A nanobody against an Ancylobacter excisionase family protein

The starting design is a nanobody that lays its three binding loops, CDR1 to CDR3, across helices and loops of its target, an excisionase family DNA binding protein from Ancylobacter. All structures and binding effects here are computed, not measured.

Target sequence: MRKSPDRIDTETLAYDVNDAMRVLSIGRNKLYDEITAGRLDARKVGRRTVIPRAAIEAWLSNLPRVASTAA

Starting nanobody: QVQLQESGGGLVQPGGSLRLSCSASGSISSMILLGWYRQALGKQRELVANIFKDRGTVYIDSVKGRFTISRDNAKNMVYLQMNSLKPEDTAVYFCNALRLQRGSPPLVYDYWGQGTQVTVSS

Backbone model:
């Protein structure tokens, strides 16, 4: 069944907690640690926690990086 | 360690099309974000497009509707289909891959290709 018109013709704009865990390959505790620390911006929509895609991009941009070494 | 190699760049007339390919030396299925960046002569490297593990995409405004990023996890390939090319798109295009490593907060590993030149000549 198709989603609502127009806005959903784009890719997923926000993830629920389970989808964010899957996409980021991190556990629920670590996801909530990042939310609680204020590093990952999550919103409440009613009782649901949702994480905008833009919030994930910003979060990734601000995470510490490890320089890769070429073998 | 993952190595990325771009191909498919070249010289094309305005209005033309090119398809860039990025071959990874290892699995990209675990990469949470794959992307294309570009750097024009005398300018800073800028994002062009990102694709998430679930294939959600982000594009900068100047390429929306003209460029399409895709990923083929089975072939360890990332693609950028570039249509309606303009002289302003002339740049070296770089493939980028990103994975997370466990930690509090998680750590980011970035991998970069060497780049492929795209030239849109008048």
């Amino acid at each position: 069944m198709r989603k609502s018109p127009d806005r959903i013709d784009t890719e997923t704009l926000a993830y629920d907690v389970n989808d964010a865990m899957r996409v980021l390959s991190i556990g629920r505790n670590k996801l909530y640690d990042e939310i609680t620390a204020g590093r990952l911006d999550a919103r409440k929509v009613g009782r649901r926690t949702v994480i905008p895609r833009a919030a994930i991009e910003a979060w990734l941009s601000n995470l510490p990086r490890v320089a890769s070494t070429a073998a | 360690q993952v190595q990325l190699q771009e191909s498919g760049g070249g010289l094309v007339q305005p209005g033309g099309s090119l398809r860039l390919s990025c071959s990874a030396s290892g699995s990209i299925s675990s990469m949470i974000l794959l992307g294309w960046y570009r750097q024009a002569l005398g300018k800073q490297r800028e994002l062009v497009a990102n694709i998430f593990k679930d294939r959600g995409t982000v594009y900068i405004d100047s390429v929306k509707g003209r460029f399409t990023i895709s990923r083929d996890n089975a072939k360890n390939m990332v693609y950028l289909q570039m249509n309606s090319l303009k002289p302003e798109d002339t740049a070296v295009y770089f493939c980028n891959a990103l994975r997370l490593q466990r930690g509090s907060p998680p750590l980011v590993y970035d991998y970069w290709g060497q780049g492929t030149q795209v030239t849109v000549s008048s």

Numbering is sequential along each chain, with no antibody scheme. In CDR1, I32 rests against target L24 and L60. In CDR2, F52 lies against target R53, I56 and E57, while K53 and D54 hydrogen-bond to target S25 and Y15, respectively. CDR3 follows the target's P64 to V66 loop, with V108 pairing backbone to backbone and D110 forming a salt bridge to target R65. Each variant is built from and compared with the baseline, the best design so far.

What do F52L and G56S in CDR2 do together with L107E in CDR3?

Prediction: The variant ranks lower. In the baseline, F52 covers target R53, I56 and E57, G56 grazes target R53, and L107 meets target P64 and V66. The variant cannot be placed reliably, so its contacts are unknown and no single change can be blamed.

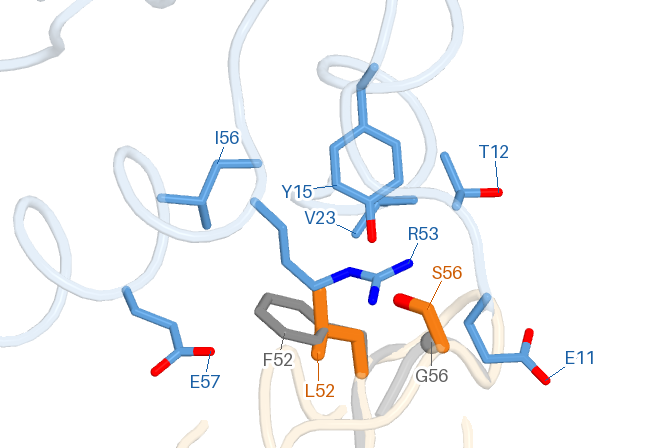
F52L and G56S overlaid on the baseline pose, with old side chains gray, new ones orange and target residues, including Y15, R53 and E57, blue. Throughout, dashed lines are the polar contacts of just the one model drawn; the description keeps to bonds found in a majority of the models.

How does L107R fare in CDR3?

Prediction: It ranks higher and becomes the baseline. Arginine keeps leucine's contacts with target P64 and V66, plausibly through its long hydrocarbon stem. Elsewhere, binder L33 and L98 reach target L60 and binder N50 hydrogen-bonds to target E57, while binder P105 leaves target P64 and binder P106 leaves target E34. The benefit may come from this wider resettling.

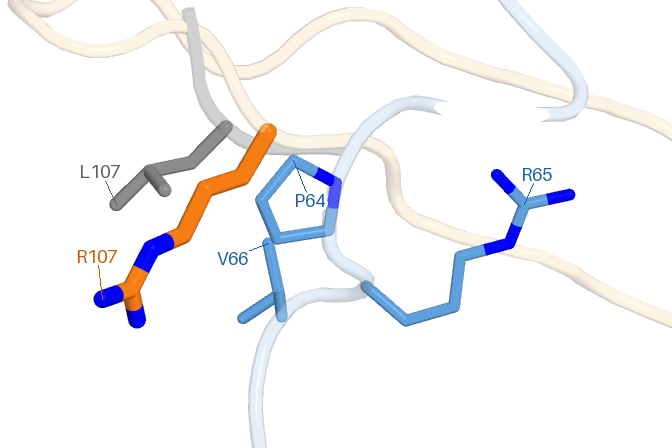
L107R beside target P64, R65 and V66.

What happens with I32T, N50M and L98A, one in each loop?

Prediction: Predicted affinity falls sharply. Before the changes, I32 touches target L24, N50 hydrogen-bonds to target E57 and L98 touches target L60; afterward, no dependable pose emerges. Smaller side chains may leave the leucines uncovered, and methionine cannot donate asparagine's hydrogen bond, but these effects are not separated.

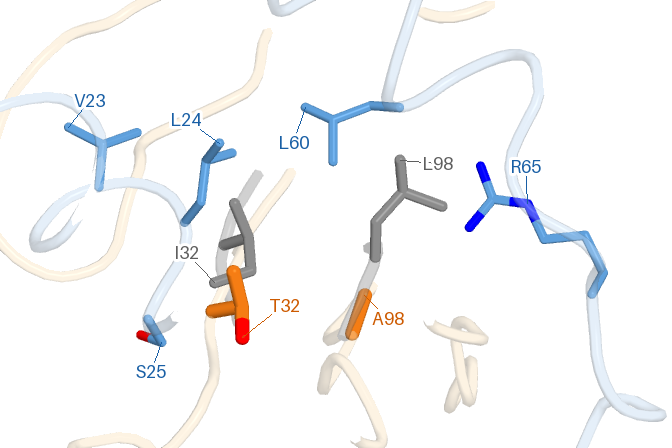
I32T and L98A near target L24 and L60.

What does G56S do alone?

Prediction: It is far inferior by the score. The CDR2 glycine only brushes target R53, and the serine variant has no trustworthy placement. So light a contact does not explain the drop.

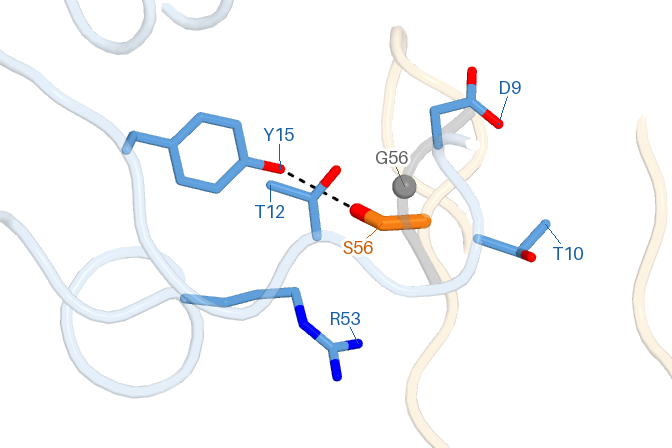
G56S near target T10, T12 and R53.

Does V108I, which adds a carbon in CDR3, matter?

Prediction: The predicted effect is strongly negative. Isoleucine retains valine's contacts with target L63 and R65 and its backbone bonds to target P64 and V66, so the local contacts offer no explanation. Farther off, binder K53 loses its hydrogen bond to target S25, and binder L100 loses contact with target W59.

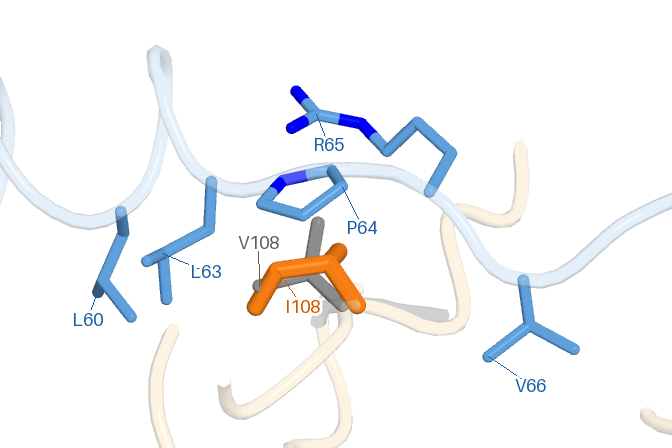
V108I among target L63, P64, R65 and V66.

What comes of combining G56S and V58S in CDR2 with P106L in CDR3?

Prediction: The combination is predicted to boost binding, and all three changes carry forward. Where glycine only skimmed target R53, S56 hydrogen-bonds to it and to the target T12 backbone. S58 keeps valine's contact with target R53 but not E57, and binder N50 gains a bond to that arginine. L106 retains proline's contacts with target W59 and L63 and extends to K30 and E34.

Small polar groups seem to suit the arginine's surroundings, and leucine offers more nonpolar reach than proline. No one change earns the credit, though the effect of G56S evidently depends on its company.

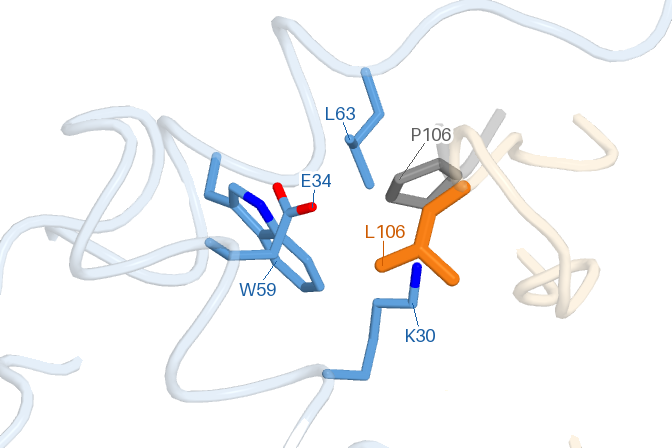
P106L with target K30, E34, W59 and L63.

How do D54M in CDR2 and V108T and Y109L in CDR3 compare with this baseline?

Prediction: The variant ranks much lower. M54 gives up aspartate's hydrogen bond to target Y15 and lies against target R22 and V23. T108 keeps the backbone pairing but loses contact with target R65, while L109 still meets target V66. Binder L33, S58 and D110 also shed contacts, suggesting a loosening across the interface.

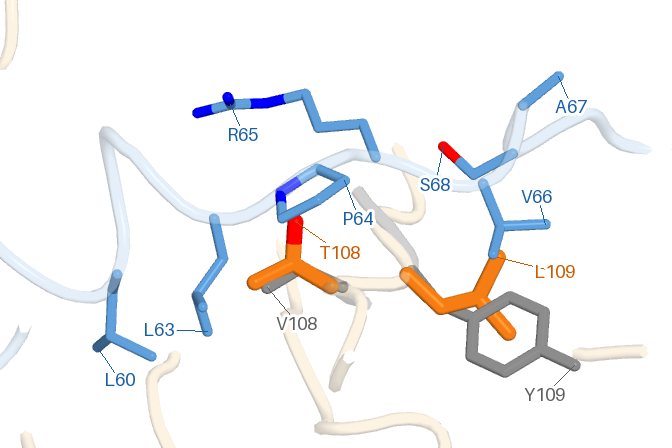
V108T and Y109L along target L63 to S68.

What if S58E in CDR2 accompanies L100D and Y109K in CDR3?

Prediction: This set is predicted to diminish binding greatly. Baseline S58 touches target R53, L100 skims a hydrophobic patch including target I26, W59 and L63, and Y109 meets target V66. The variant's pose is uncertain, but putting charges beside nonpolar surfaces is a plausible cost.

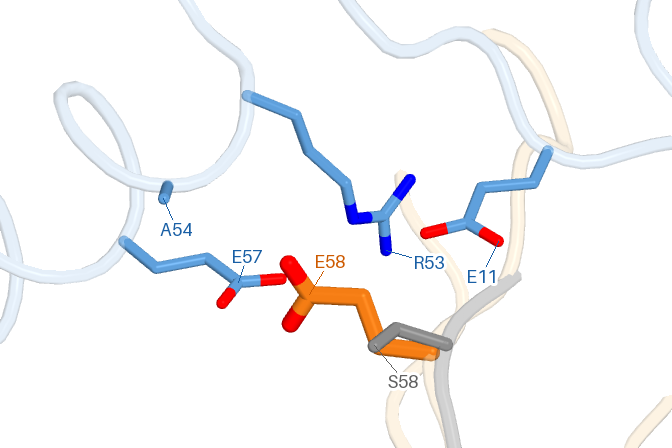
S58E overlaid on the baseline pose near target R53 and E57.

What about a positive charge at that CDR2 position, S58K?

Prediction: The ranking is about level, so serine stays. Lysine trades serine's contact with target R53 for a salt bridge to target E57. The new attraction may only offset the lost contact and the cost of shedding water.

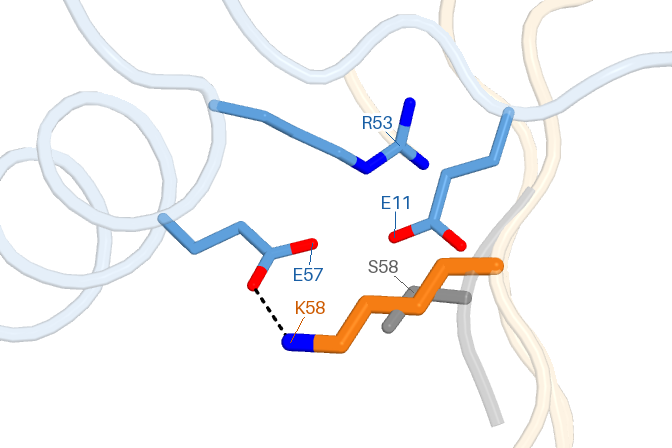
S58K with target E11, R53 and E57.

What follows when D54N removes a charge from CDR2?

Prediction: Predicted affinity falls. Asparagine preserves the hydrogen bond to target Y15 and the contact with target V23, but no longer nestles against the tyrosine. That looser fit, or a weaker bond from a neutral acceptor, may be responsible.

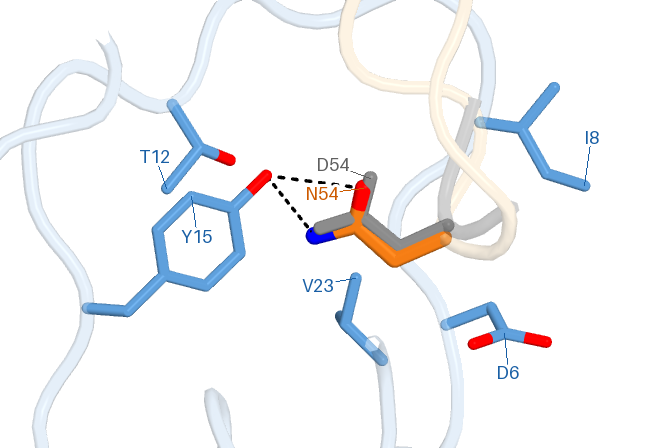
D54N beside target Y15 and V23.

How does CDR2 respond to F52Q?

Prediction: The variant is far inferior by the score and cannot be positioned with confidence. Baseline F52 sits among target Y15, V23, R53, I56 and E57. A polar amide is probably a poor partner for the nonpolar parts of this site.

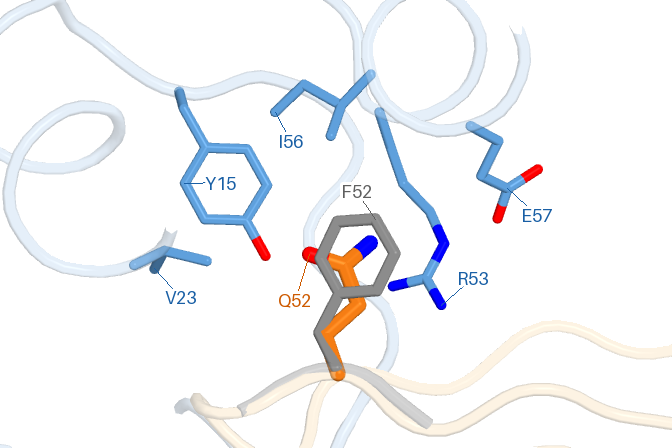
F52Q overlaid on the baseline pose among target Y15, V23, R53 and I56.

What do the aromatic changes S104Y, Y109F and D110W do in CDR3?

Prediction: Their predicted effect is heavily negative. In the baseline, S104 grazes target K30, Y109 touches target V66 and D110 pairs with target R65. The new contacts are unresolved. Tryptophan cannot keep the salt bridge, although any of the changes could contribute.

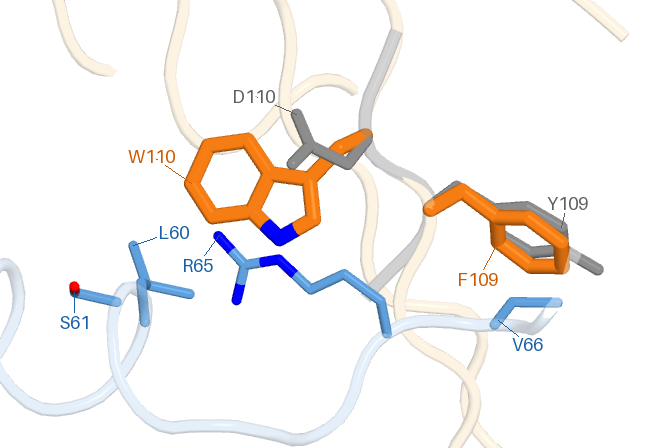
D110W and Y109F overlaid on the baseline pose near target R65 and V66.

Where does V108F leave the design?

Prediction: It ranks far lower, without a credible pose. Valine fits against target L63 and R65 while its backbone bonds to target P64 and V66. A phenyl ring may be too bulky where CDR3 runs so close to the target.

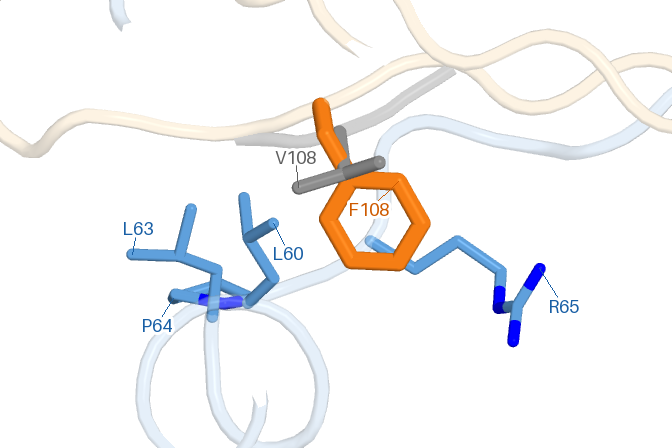
V108F near target L60, L63 and R65.

What is the effect of L100W in CDR3?

Prediction: Predicted affinity is essentially unchanged, and leucine stays. Where leucine only skims the surface, tryptophan settles against target I26, W59 and L63 and hydrogen-bonds to the target L24 backbone. However, binder F52 leaves target E57, binder L106 leaves target L63, and binder S56 swaps its bond to the target T12 backbone for one to Y15. Gains and losses appear to cancel.

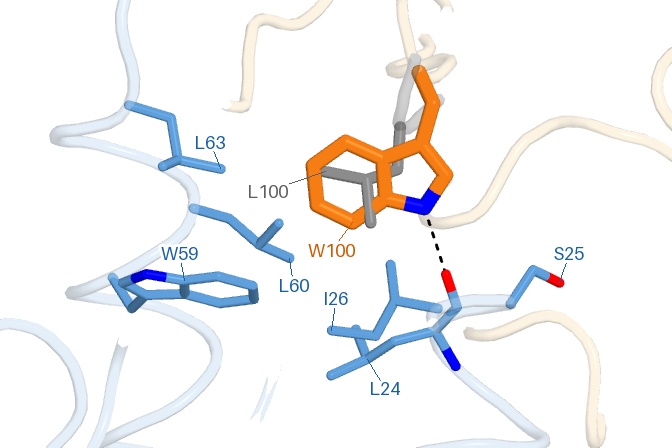
L100W among target L24, I26, W59 and L63.

How does D54N in CDR2 fare alongside L106F and D110N in CDR3?

Prediction: The trio is predicted to diminish binding severely, and its placement is unreliable. Baseline D54 bonds to target Y15, L106 spans target K30, E34, W59 and L63, and D110 pairs with target R65. D54N alone costs less, so the bulkier ring, the neutralized salt bridge or both probably add to the loss.

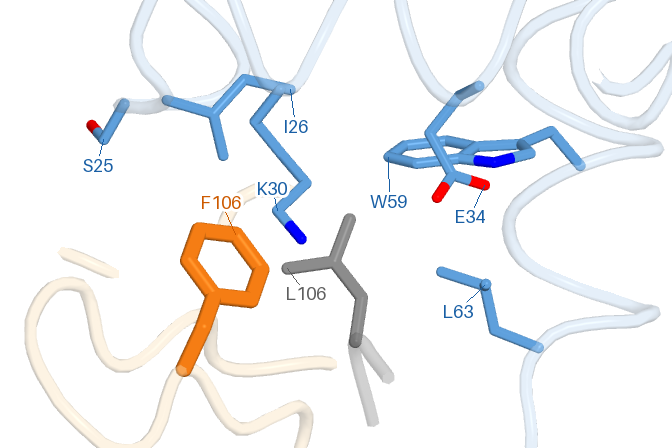
L106F overlaid on the baseline pose near target K30, E34 and W59.

What does Y109F, which removes a hydroxyl from CDR3, do by itself?

Prediction: Predicted affinity falls steeply. Either ring touches target V66, so local contacts do not explain the result. Over in CDR2, N50, D54 and S56 lose hydrogen bonds to target E57, Y15 and the T12 backbone, respectively, though S56 gains one to target Y15. The cost may therefore be indirect.

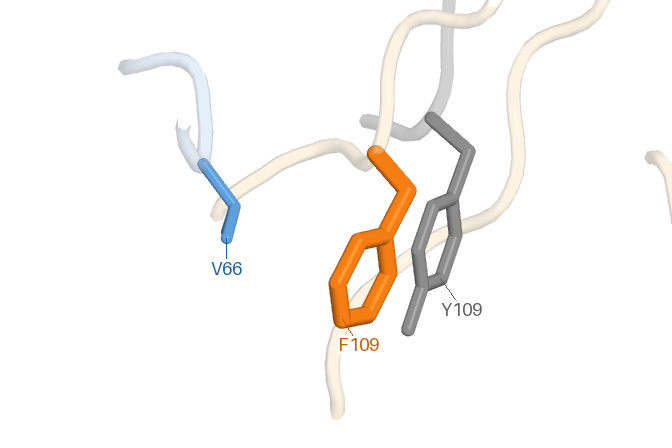
Y109F beside target V66.

How does R107Y in CDR3 compare?

Prediction: It is inferior by the score. Tyrosine meets target P64 and V66 just as arginine does, but binder Q101 loses its contact with that valine. Arginine may help the surrounding loop sit favorably.

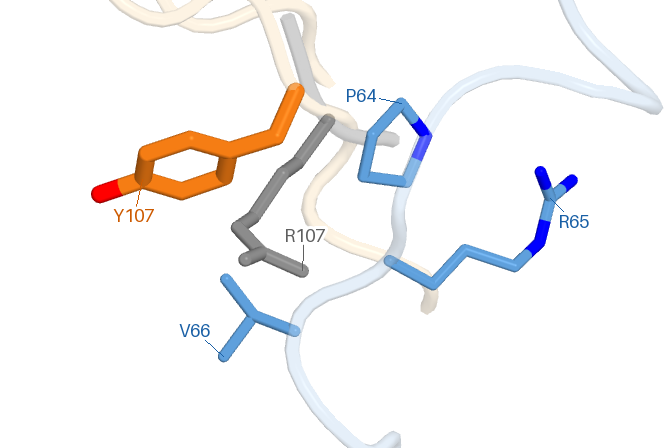
R107Y with target P64, R65 and V66.

What happens when F52L is made on its own?

Prediction: Predicted affinity rises, and this variant becomes the baseline. Leucine keeps phenylalanine's contacts with target Y15 and R53 while giving up V23, I56 and E57. Those losses do not explain a gain, but a smaller side chain that remains hydrophobic may let CDR2 settle more comfortably.

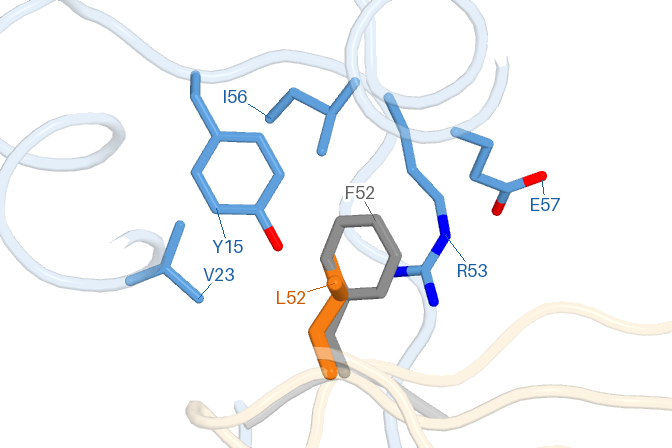
F52L among target Y15, V23, R53, I56 and E57.

What does V108I do on this baseline?

Prediction: It ranks about the same, so valine stays. Isoleucine keeps valine's contacts and backbone bonds and also reaches target L60, while binder L106 loses target L63. The same change is very costly on an earlier baseline, so tolerance here seems to depend on the rest of the interface.

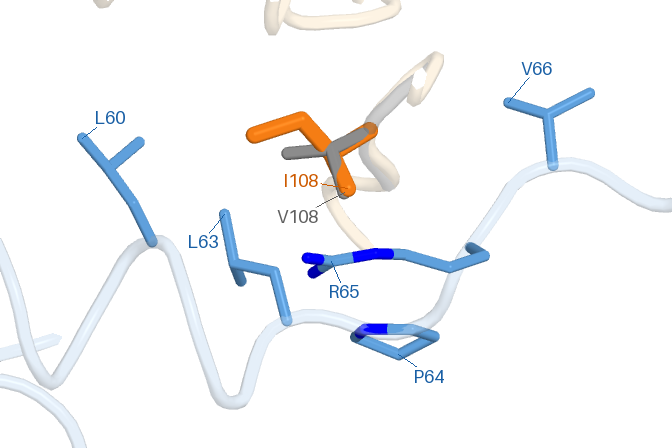
V108I with target L60, L63, P64, R65 and V66.

The best design overall carries F52L, G56S, V58S, P106L and L107R. It ranks far higher than the start, and its modelled interface is moderately confident.

Final nanobody: QVQLQESGGGLVQPGGSLRLSCSASGSISSMILLGWYRQALGKQRELVANILKDRSTSYIDSVKGRFTISRDNAKNMVYLQMNSLKPEDTAVYFCNALRLQRGSPLRVYDYWGQGTQVTVSS

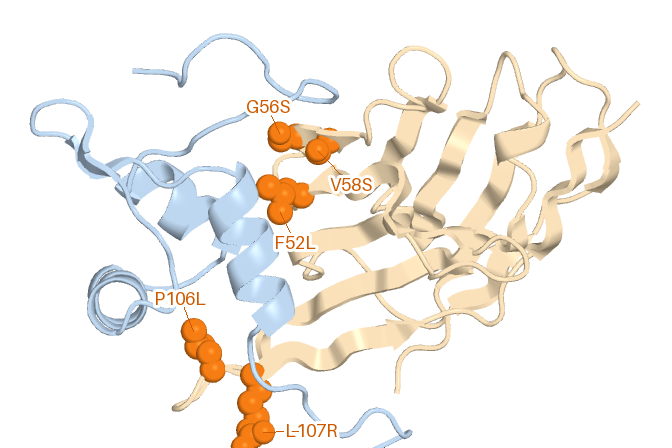
The whole final complex, with the target pale blue, the binder pale orange and side chains that differ from the start as orange spheres.

What does this target want from a binder? Around target T10, T12, Y15, R53 and E57, the predictions favor a CDR2 rich in hydrogen bonds: asparagine at 50, aspartate at 54 and serine at 56, the last supported only alongside S58 and L106. Binder position 52 does best with a medium-sized hydrophobic side chain, while 58 accepts serine or lysine.

At target L24, W59, L60 and L63, they favor nonpolar cover from binder I32, L33, L100 and L106, with no advantage from tryptophan at 100. Along target P64 to V66, they favor a CDR3 with arginine at 107, compact valine pairing its backbone at 108, tyrosine at 109 and aspartate at 110 facing target R65.

They argue against glutamine at binder position 52, asparagine at 54, tyrosine at 107 and phenylalanine at 108 or 109. Shrinking or charging the nonpolar cover and removing the charge at 110 also look unfavorable, although that evidence comes only from combined changes.